Reading a modelled nanobody interface on PqqD, one mutant at a time

The target is PqqD, the pyrroloquinoline quinone biosynthesis peptide chaperone, here from a Vulcanimicrobiota bacterium. In bacteria that make this redox cofactor, PqqD binds the precursor peptide PqqA and presents it for processing.

Target sequence: MTAPSRPQLGKGVKLRHDRDGGVMLLVPEGALVLNPPAAMALGLVDGKRTLSEIVDAVVERFDVAPDRAADDIGTLLDRLAERGFILPAANEAS

The site combines three kinds of surface. Strand residues Ala31, Leu32 and Val33 form an edge that leads into Asn35, Pro36 and Pro37. Beside them, Phe62, Val64 and Ala69 offer more greasy surface. Around these lie charges: acidic Asp20, Asp63, Asp71 and Asp72, and basic Arg19, Arg68 and Arg83.

The binder is a nanobody, a single antibody domain that makes contact mainly through its CDR loops. Residues are numbered sequentially along each chain.

Starting binder sequence: QVQLQESGGGLVQAGGSLRLSCAASGSISSGDYMGWYRQAPGKQREFVAISSSGSKYLAGSVKGRFTISRDNAKNTVYLQMNSLEPEDTAVYYCNVEMPEGKYWGQGTQVTVSA

The predicted pose of the binder on its target:
Amino acid sequence: MTAPSRPQLGKGVKLRHDRDGGVMLLVPEGALVLNPPAAMALGLVDGKRTLSEIVDAVVERFDVAPDRAADDIGTLLDRLAERGFILPAANEAS
Amino acid sequence: QVQLQESGGGLVQAGGSLRLSCAASGSISSGDYMGWYRQAPGKQREFVAISSSGSKYLAGSVKGRFTISRDNAKNTVYLQMNSLEPEDTAVYYCNVEMPEGKYWGQGTQVTVSA
């Protein structure tokens, strides 16, 4: 797990909600289609919440094993951080 | 490239059970997501469940009543629906999510009578 402890979306990265209830992550290279748990998780990426708080919210909203949600969300955030789409908040960059 | 065939829908009384099946043709890895969405008349399509590599996510509205399972050898995903209520009435769509996009079945009707 290399994702920041209080992740925020990178510059030029934002969520887009379509008319059919789908959610995409808009990045400089295009758009990434998200399933509902991933969309919720990324919607909570605000530079203020920890990974644990994001996981807890997803587990509250969805019926999912907590350790599976933690692994899935951590992996998602790690992959996005490697591409510069997820950054640490300024006060946690140390 | 992926074609989906749903089955198992039908009419059932409230409190009853149904099991939906969706067989996929084509190459699907265990890491790709297979799952179910539903659409009631006059409403937007809503998420029900997805499964991938041991992870299972279900909507909170079906918690404790529905379960999802997957047979990777048969490229088939199942939705076990217990304790059905009239509000579960909808067309249920099988869904596969792969890096290149989403694939949808034609849907199977589930009707729950009071």

In the starting pose, the binder's second CDR loop lies over the helical part of the site. Ile50 rests on target Asn35 and Pro37, Ser55 hydrogen-bonds to Asp72, Tyr57 covers Pro37, Phe62 and Val64 while also hydrogen-bonding to Asp72, and Leu58 pairs backbone to backbone with Asp63. The third CDR loop runs near Val33 and Asn35. Framework residues Tyr37, Gln44, Phe47 and Lys63 add contacts around the edge.

All the structures and outcomes below come from computation; nothing here has been measured. Each mutant is compared with the reference, the best-ranked design so far, which at first is the starting binder.

The first mutant carries two edits in the second CDR loop, Gly54 to Arg and Lys56 to Glu. It ranks far worse in the predictions, and the reference stays. Before the edits, Gly54 only grazes the target's Arg68, and Lys56 lies lightly beside Asp63 and Val64. The model finds no reliable placement for the mutant, so no new contacts can be read. One likely contributor is Glu56, which would put a negative charge near negative Asp63.

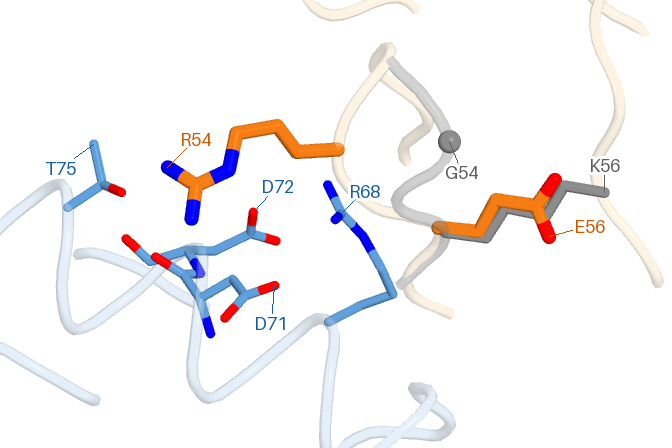
Gly54 to Arg and Lys56 to Glu laid onto the earlier pose, near target Arg68, Asp71 and Asp72; the old side chains are gray, the new ones orange and the target's residues blue. These views use one predicted model apiece and draw its polar contacts as dashes; the text goes by what most predictions agree on, which may be fewer bonds.

Next come Ser55 to Glu and Glu97 to Gln, one edit in each of two CDR loops. The result is a large predicted loss, and the reference is unchanged. Ser55 had been hydrogen-bonding to the target's Asp72, and Glu97 had been lying against Asn35. Again no trustworthy pose emerges. Glu55 would probably meet Asp72 as a like charge, but the pair does not show how much each edit matters.

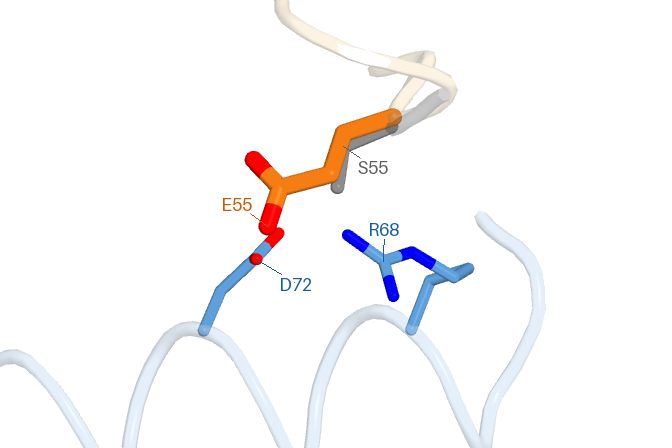
Ser55 to Glu laid onto the earlier pose, near target Arg68 and Asp72.

Another mutant combines Ile50 to Asn with Leu58 to Ala. It is predicted to impair binding, and the edits are dropped. Ile50 had rested on the target's Asn35 and Pro37; Asn50 keeps only a slight touch on Asn35. Ala58 retains the backbone hydrogen bond to Asp63 but loses the side-chain packing there. The whole pose shifts, and Tyr57 no longer lies against Asp72. Both replacements are smaller or more polar than what they replace, which plausibly leaves the greasy surface less well covered.

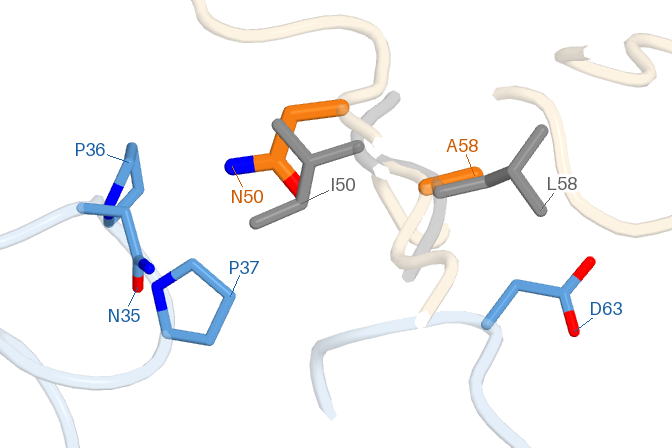
Ile50 to Asn and Leu58 to Ala, near target Asn35, Pro36, Pro37 and Asp63.

Two neighbors change together in the following mutant: Tyr57 to Lys and Leu58 to Arg. It ranks far worse in the modelling, so the reference holds. Tyr57 is the busiest side chain in the loop, covering the target's Pro37, Phe62 and Val64 and both packing against and hydrogen-bonding to Asp72. Leu58 pairs with Asp63 through its backbone and packs there too. The model cannot place the mutant with confidence. Lys has no aromatic ring to spread over the greasy patch, a probable part of the loss, though Arg58 may share in it.

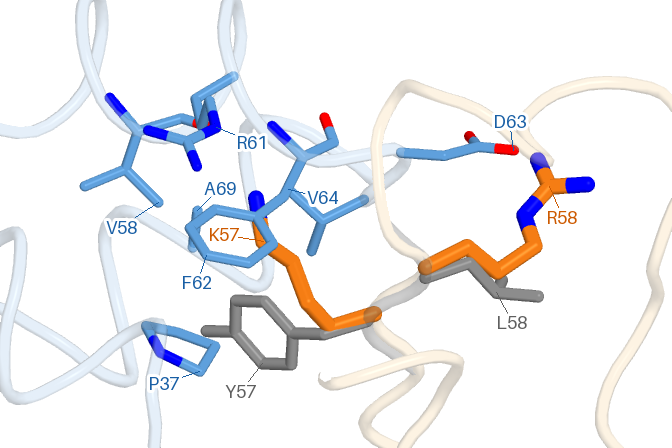
Tyr57 to Lys and Leu58 to Arg laid onto the earlier pose, near target Pro37, Phe62, Asp63 and Val64.

The same two positions change again, now as Tyr57 to Ser and Leu58 to Met. This too is a large predicted loss, and neither edit is kept. The contacts at stake are those just described, and once more the pose is too uncertain to show what replaces them. Ser is far smaller than Tyr and would likely leave much of the patch uncovered. Met58 stays greasy, but its own effect cannot be separated out.

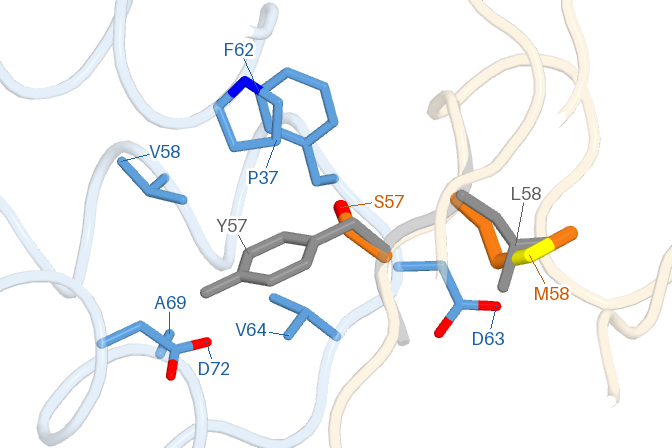
Tyr57 to Ser and Leu58 to Met laid onto the earlier pose, near target Pro37, Phe62, Asp63, Val64 and Asp72.

Attention moves to the first and third CDR loops with Tyr33 to Trp and Glu97 to Gln. This mutant ranks far better by prediction and becomes the new reference. Trp33 touches the target's Asn35 lightly, as Tyr33 did, and now also grazes Asp72. Gln97 still lies against Asn35 and adds a side-chain hydrogen bond to the backbone of Val33. That new bond may explain part of the gain, but the two edits were not tested apart. Glu97 to Gln also appeared in the failed pair with Ser55 to Glu, which makes Glu55 the likelier culprit there.

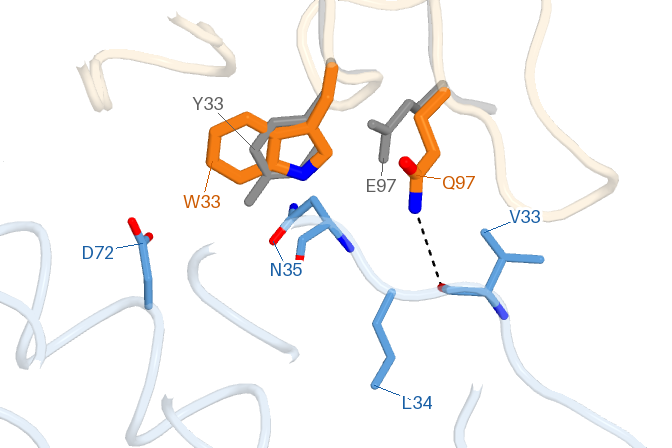
Tyr33 to Trp and Glu97 to Gln, near target Val33, Asn35 and Asp72.

Two more edits in the third CDR loop follow, Pro99 to Glu and Gly101 to Arg. Together they give a predicted gain, and both are carried forward. Neither original residue held a steady contact with the target. Glu99 now forms a backbone-to-backbone hydrogen bond with Val33 and a salt bridge with Arg83, while Arg101 touches Val33 only lightly. Tyr57 loses its packing on Phe62, so the change is not all profit. The opposite charges of Glu99 and Arg83 offer a reasonable explanation for the improvement.

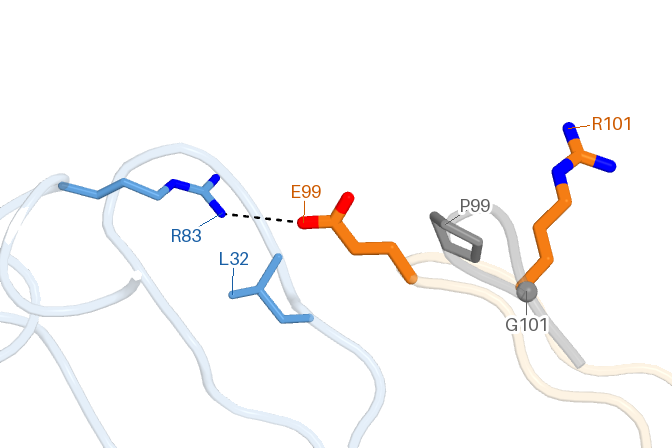
Pro99 to Glu and Gly101 to Arg, near target Leu32 and Arg83.

The next mutant has Leu58 to Lys and Lys102 to Glu. It ranks about level with the reference in the predictions, so the reference stays. Lys58 keeps the backbone bond and packing at the target's Asp63 and adds a salt bridge to it. At the other site, Lys102 had formed a salt bridge with Asp20 in the current reference; Glu102 gives that up and lies against Val33. Elsewhere, Gln44 bonds to the backbone of Arg19, Gln97 bonds to Asn35, and Glu100 packs against Leu32. These gains look as if they should help, and the contacts do not explain why the ranking hardly moves.

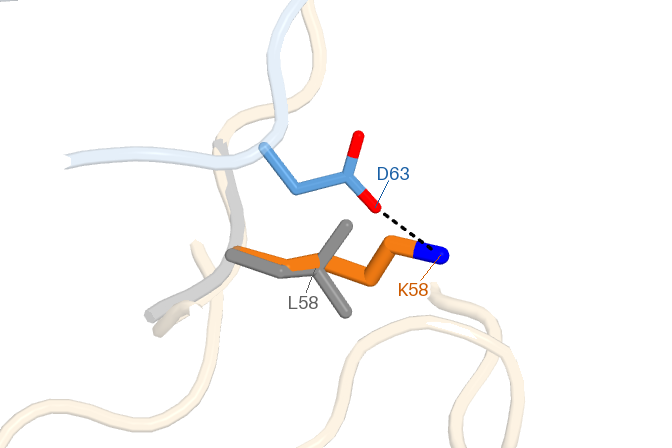
Leu58 to Lys, near target Asp63.

Four edits come together here: Trp33 to Tyr, Ile50 to Asp, Lys56 to Arg and Met98 to Val. The mutant ranks worse in the model, and none is adopted. Tyr33 packs against the target's Asn35, and Asp50 hydrogen-bonds to Asn35 but gives up Ile50's packing on Pro37. Arg56 keeps the light contacts of Lys56, while Val98 loses Met98's slight touch on Val33. Gln97 also loses its packing on Val33 and Asn35, and Glu99 its backbone bond to Val33. A charged Asp in place of greasy Ile50 is a plausible contributor, but four edits at once leave the cause open.

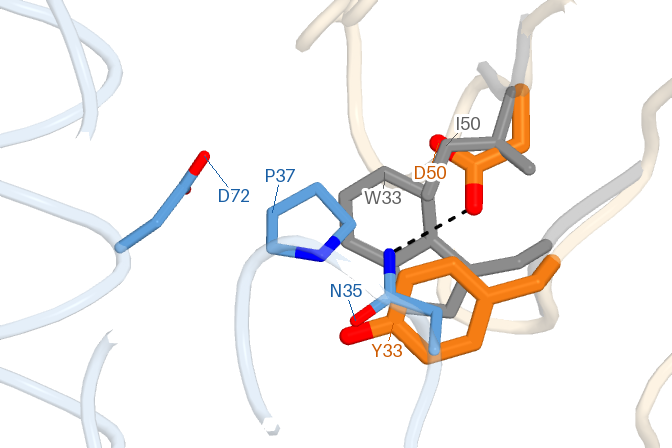
Trp33 to Tyr and Ile50 to Asp, near target Asn35, Pro37 and Asp72.

Another set of four is Ser55 to Glu, Leu58 to Phe, Glu99 to Lys and Arg101 to His. It is predicted to impair binding severely, and the reference stands. The old contacts include Ser55's hydrogen bond to Asp72, Leu58's pairing with Asp63, and Glu99's backbone bond to Val33 and salt bridge with Arg83; Arg101 only skims Val33. No dependable pose shows what follows. Like charges probably hurt at two points, Glu55 near Asp72 and Lys99 near Arg83.

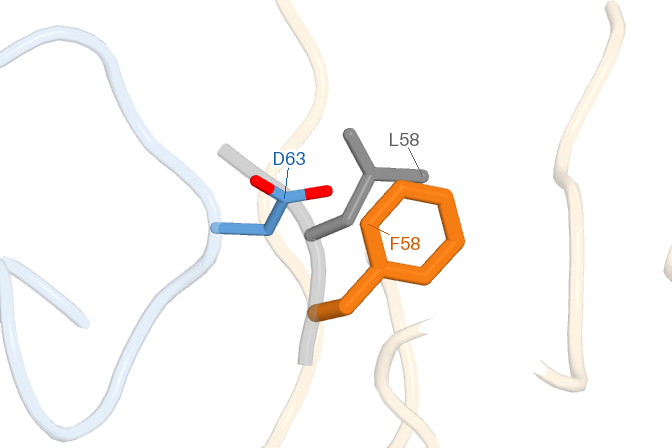
Leu58 to Phe, near target Asp63.

The second CDR loop then takes Lys56 to Arg and Tyr57 to Arg. The mutant ranks far worse in the predictions and is set aside. Lys56 makes only light contact with the target's Asp63 and Val64, whereas Tyr57 covers Pro37, Val64 and Ala69 and bonds to Asp72. The model offers no firm placement. Because Arg56 keeps the positive charge of Lys56, the loss of Tyr57's aromatic ring seems the likelier problem.

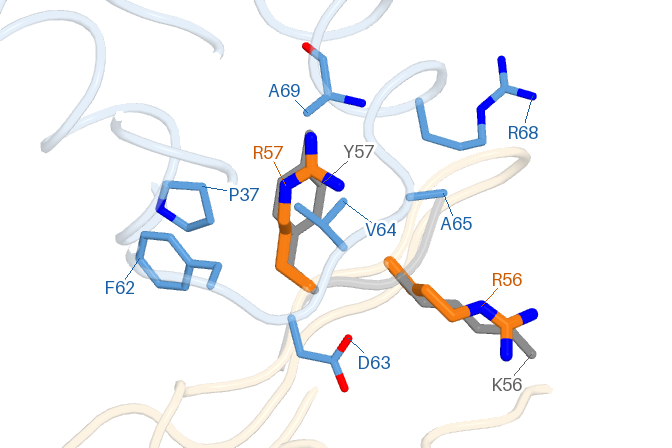
Lys56 to Arg and Tyr57 to Arg laid onto the earlier pose, near target Pro37, Phe62, Asp63, Val64 and Ala69.

Now four edits span two loops: Gly54 to Leu, Leu58 to Asn, Ala59 to His and Glu99 to Phe. The outcome is a predicted loss, and the reference remains. Several contacts nonetheless grow. Leu54 packs against the target's Arg68, Asn58 keeps its backbone bond and packing at Asp63 and adds a side-chain hydrogen bond, Trp33 reaches Asp72, and Tyr57 regains Phe62. His59, like Ala59, has no steady contact. Phe99 packs on Leu32 and keeps the backbone bond to Val33, but being uncharged it cannot keep the salt bridge with Arg83. That is the one clear contact lost, and perhaps part of the reason.

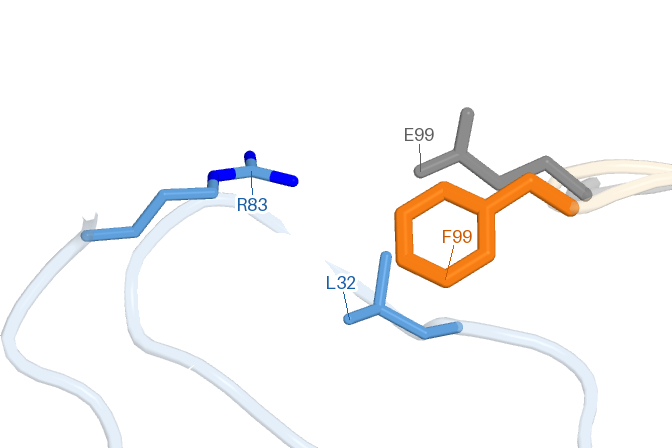
Glu99 to Phe, near target Leu32 and Arg83.

A further mutant carries Gly54 to Arg, Met98 to Gly, Glu100 to Val and Lys102 to Glu. It ranks better by prediction and becomes the reference. Arg54 sits close to the target's Arg68, a like charge that should not help by itself. Gly98 and Val100 keep the light contacts of the residues they replace, with Val33 and with Ala31, Leu32 and Val33. Glu102 trades the salt bridge with Asp20 for packing on Val33. Gln44 regains its bond to the backbone of Arg19, and Tyr57 its packing on Phe62. The contacts do not show which edit drives the gain.

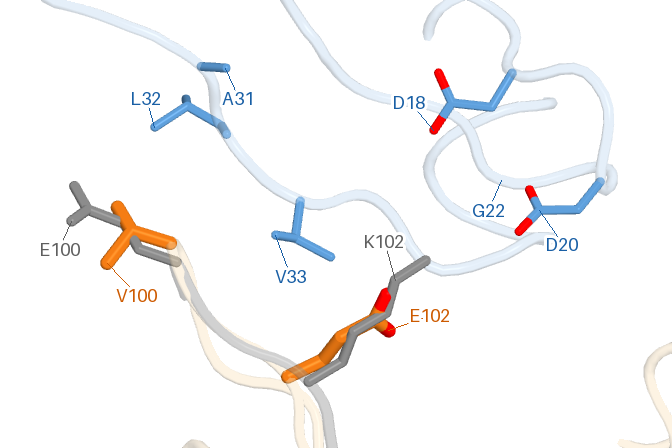
Glu100 to Val and Lys102 to Glu, near target Asp20, Ala31, Leu32 and Val33.

Against this new reference, the next pair is Tyr57 to Arg and Gln97 to Met. It produces a large predicted loss, and neither edit is kept. Tyr57 now spans the target's Pro37, Phe62, Val64 and Ala69 and bonds to Asp72. Gln97 bonds to the backbone of Val33 and to Asn35. No new pose can be trusted. Met97 could not replace those side-chain hydrogen bonds, but Arg57 removes the aromatic ring as well, so the blame cannot be divided.

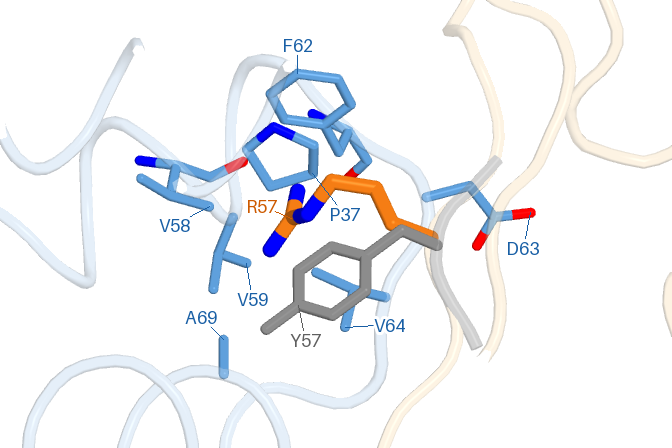
Tyr57 to Arg laid onto the earlier pose, near target Pro37, Phe62, Asp63, Val64 and Ala69.

Tyr57 to Leu is paired with Arg101 to Val in the following mutant. It ranks far worse in the modelling, and the reference is kept. Arg101 had only brushed the target's Val33, so less contact was at stake there than at Tyr57. The new arrangement cannot be read with confidence. Leu is greasy, but it lacks the ring and cannot form Tyr57's side-chain hydrogen bond to Asp72, which may be why greasiness alone does not suffice.

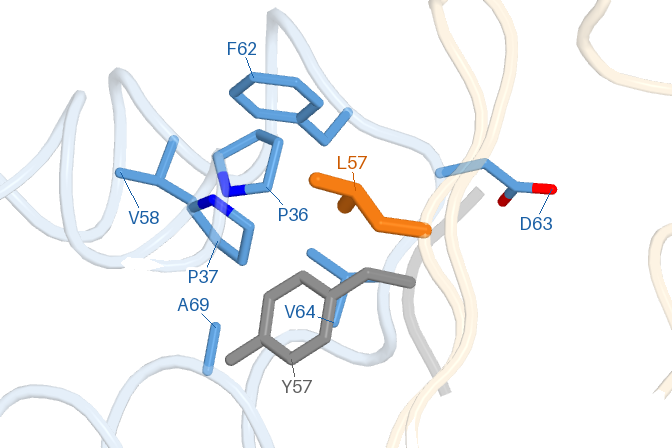
Tyr57 to Leu, near target Pro37, Phe62, Asp63, Val64 and Ala69.

Tyr57 to Leu returns, this time with Leu58 to Trp. Binding is predicted to be much weaker, and the reference does not change. The mutant places an aromatic residue next door, at the position that pairs with the target's Asp63, but the model still reaches no reliable pose. An aromatic ring at 58 apparently does not make up for losing the one at 57, although Trp58 may bring problems of its own.

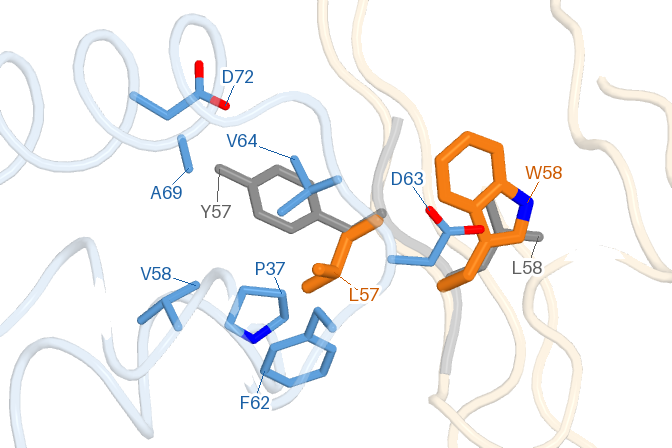
Tyr57 to Leu and Leu58 to Trp laid onto the earlier pose, near target Pro37, Phe62, Asp63, Val64 and Asp72.

The next two edits are Ile50 to Arg and Lys56 to Glu. They give a large predicted loss, and the reference stays as it is. Ile50 had packed on the target's Asn35 and Pro37, and Lys56 had lain lightly beside Asp63 and Val64. No credible placement follows. A long, charged Arg is a poor match for Ile50's greasy contact with Pro37, and Glu56 again brings a negative charge near Asp63; either could contribute.

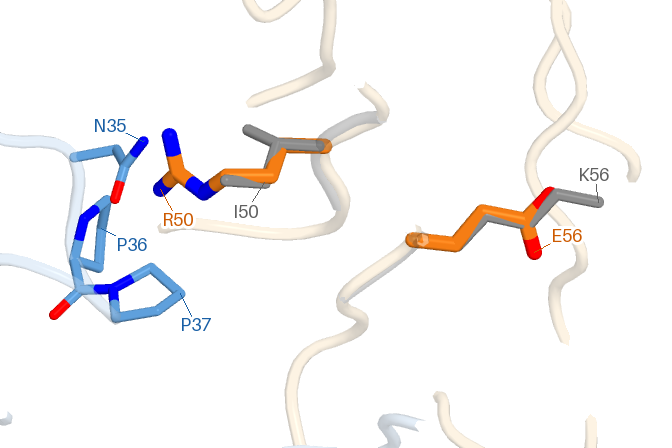
Ile50 to Arg and Lys56 to Glu laid onto the earlier pose, near target Asn35, Pro36 and Pro37.

The best design overall is therefore the mutant with Arg54, Gly98, Val100 and Glu102, built on the earlier Trp33, Gln97, Glu99 and Arg101. It ranks far better than the starting binder, and its predicted interface is a confident one.

Final binder sequence: QVQLQESGGGLVQAGGSLRLSCAASGSISSGDWMGWYRQAPGKQREFVAISSSRSKYLAGSVKGRFTISRDNAKNTVYLQMNSLEPEDTAVYYCNVQGEVREYWGQGTQVTVSA

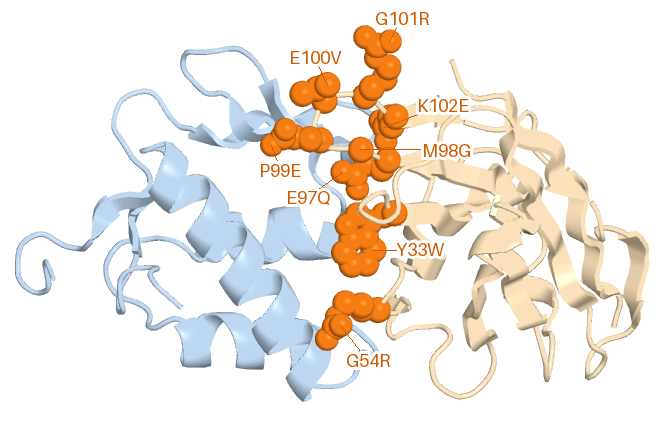
The whole final complex, with the target in pale blue, the binder in pale orange and the side chains that differ from the start as orange spheres.

What does this target want from a binder? Above all, the predictions favor an aromatic Tyr at 57, over Pro37, Phe62, Val64 and Ala69 and within hydrogen-bonding reach of Asp72. Lys, Ser, Arg and Leu there all came with large losses, though always beside another edit. They also favor greasy Ile at 50, against Pro37; Asn, Asp and Arg all sat in mutants that ranked worse.

Near the acidic residues, added negative charge looks risky. Small, polar Ser55 suits Asp72, while Glu55 appeared only in large losses, as did Glu56 near Asp63. Position 58 is less settled: its backbone bond to Asp63 survives several side chains, and Lys was roughly neutral alongside another edit, so Leu is a safe choice rather than a proven need.

Along the strand edge, the predictions favor Gln97, which can bond to Asn35 and the backbone of Val33, and an acidic Glu99 facing Arg83. Lys99 and Phe99 both appeared in losing mutants. Trp33 and Arg101 came in with gains, but their separate worth is unknown. The same doubt covers Arg54, which occurred in both a large loss and a gain, and Glu102, which was neutral in one combination and part of a gain in another. Framework residues Tyr37, Phe47, Gln44 and Lys63 support the edge of the interface and were never varied, so keeping them is the cautious choice.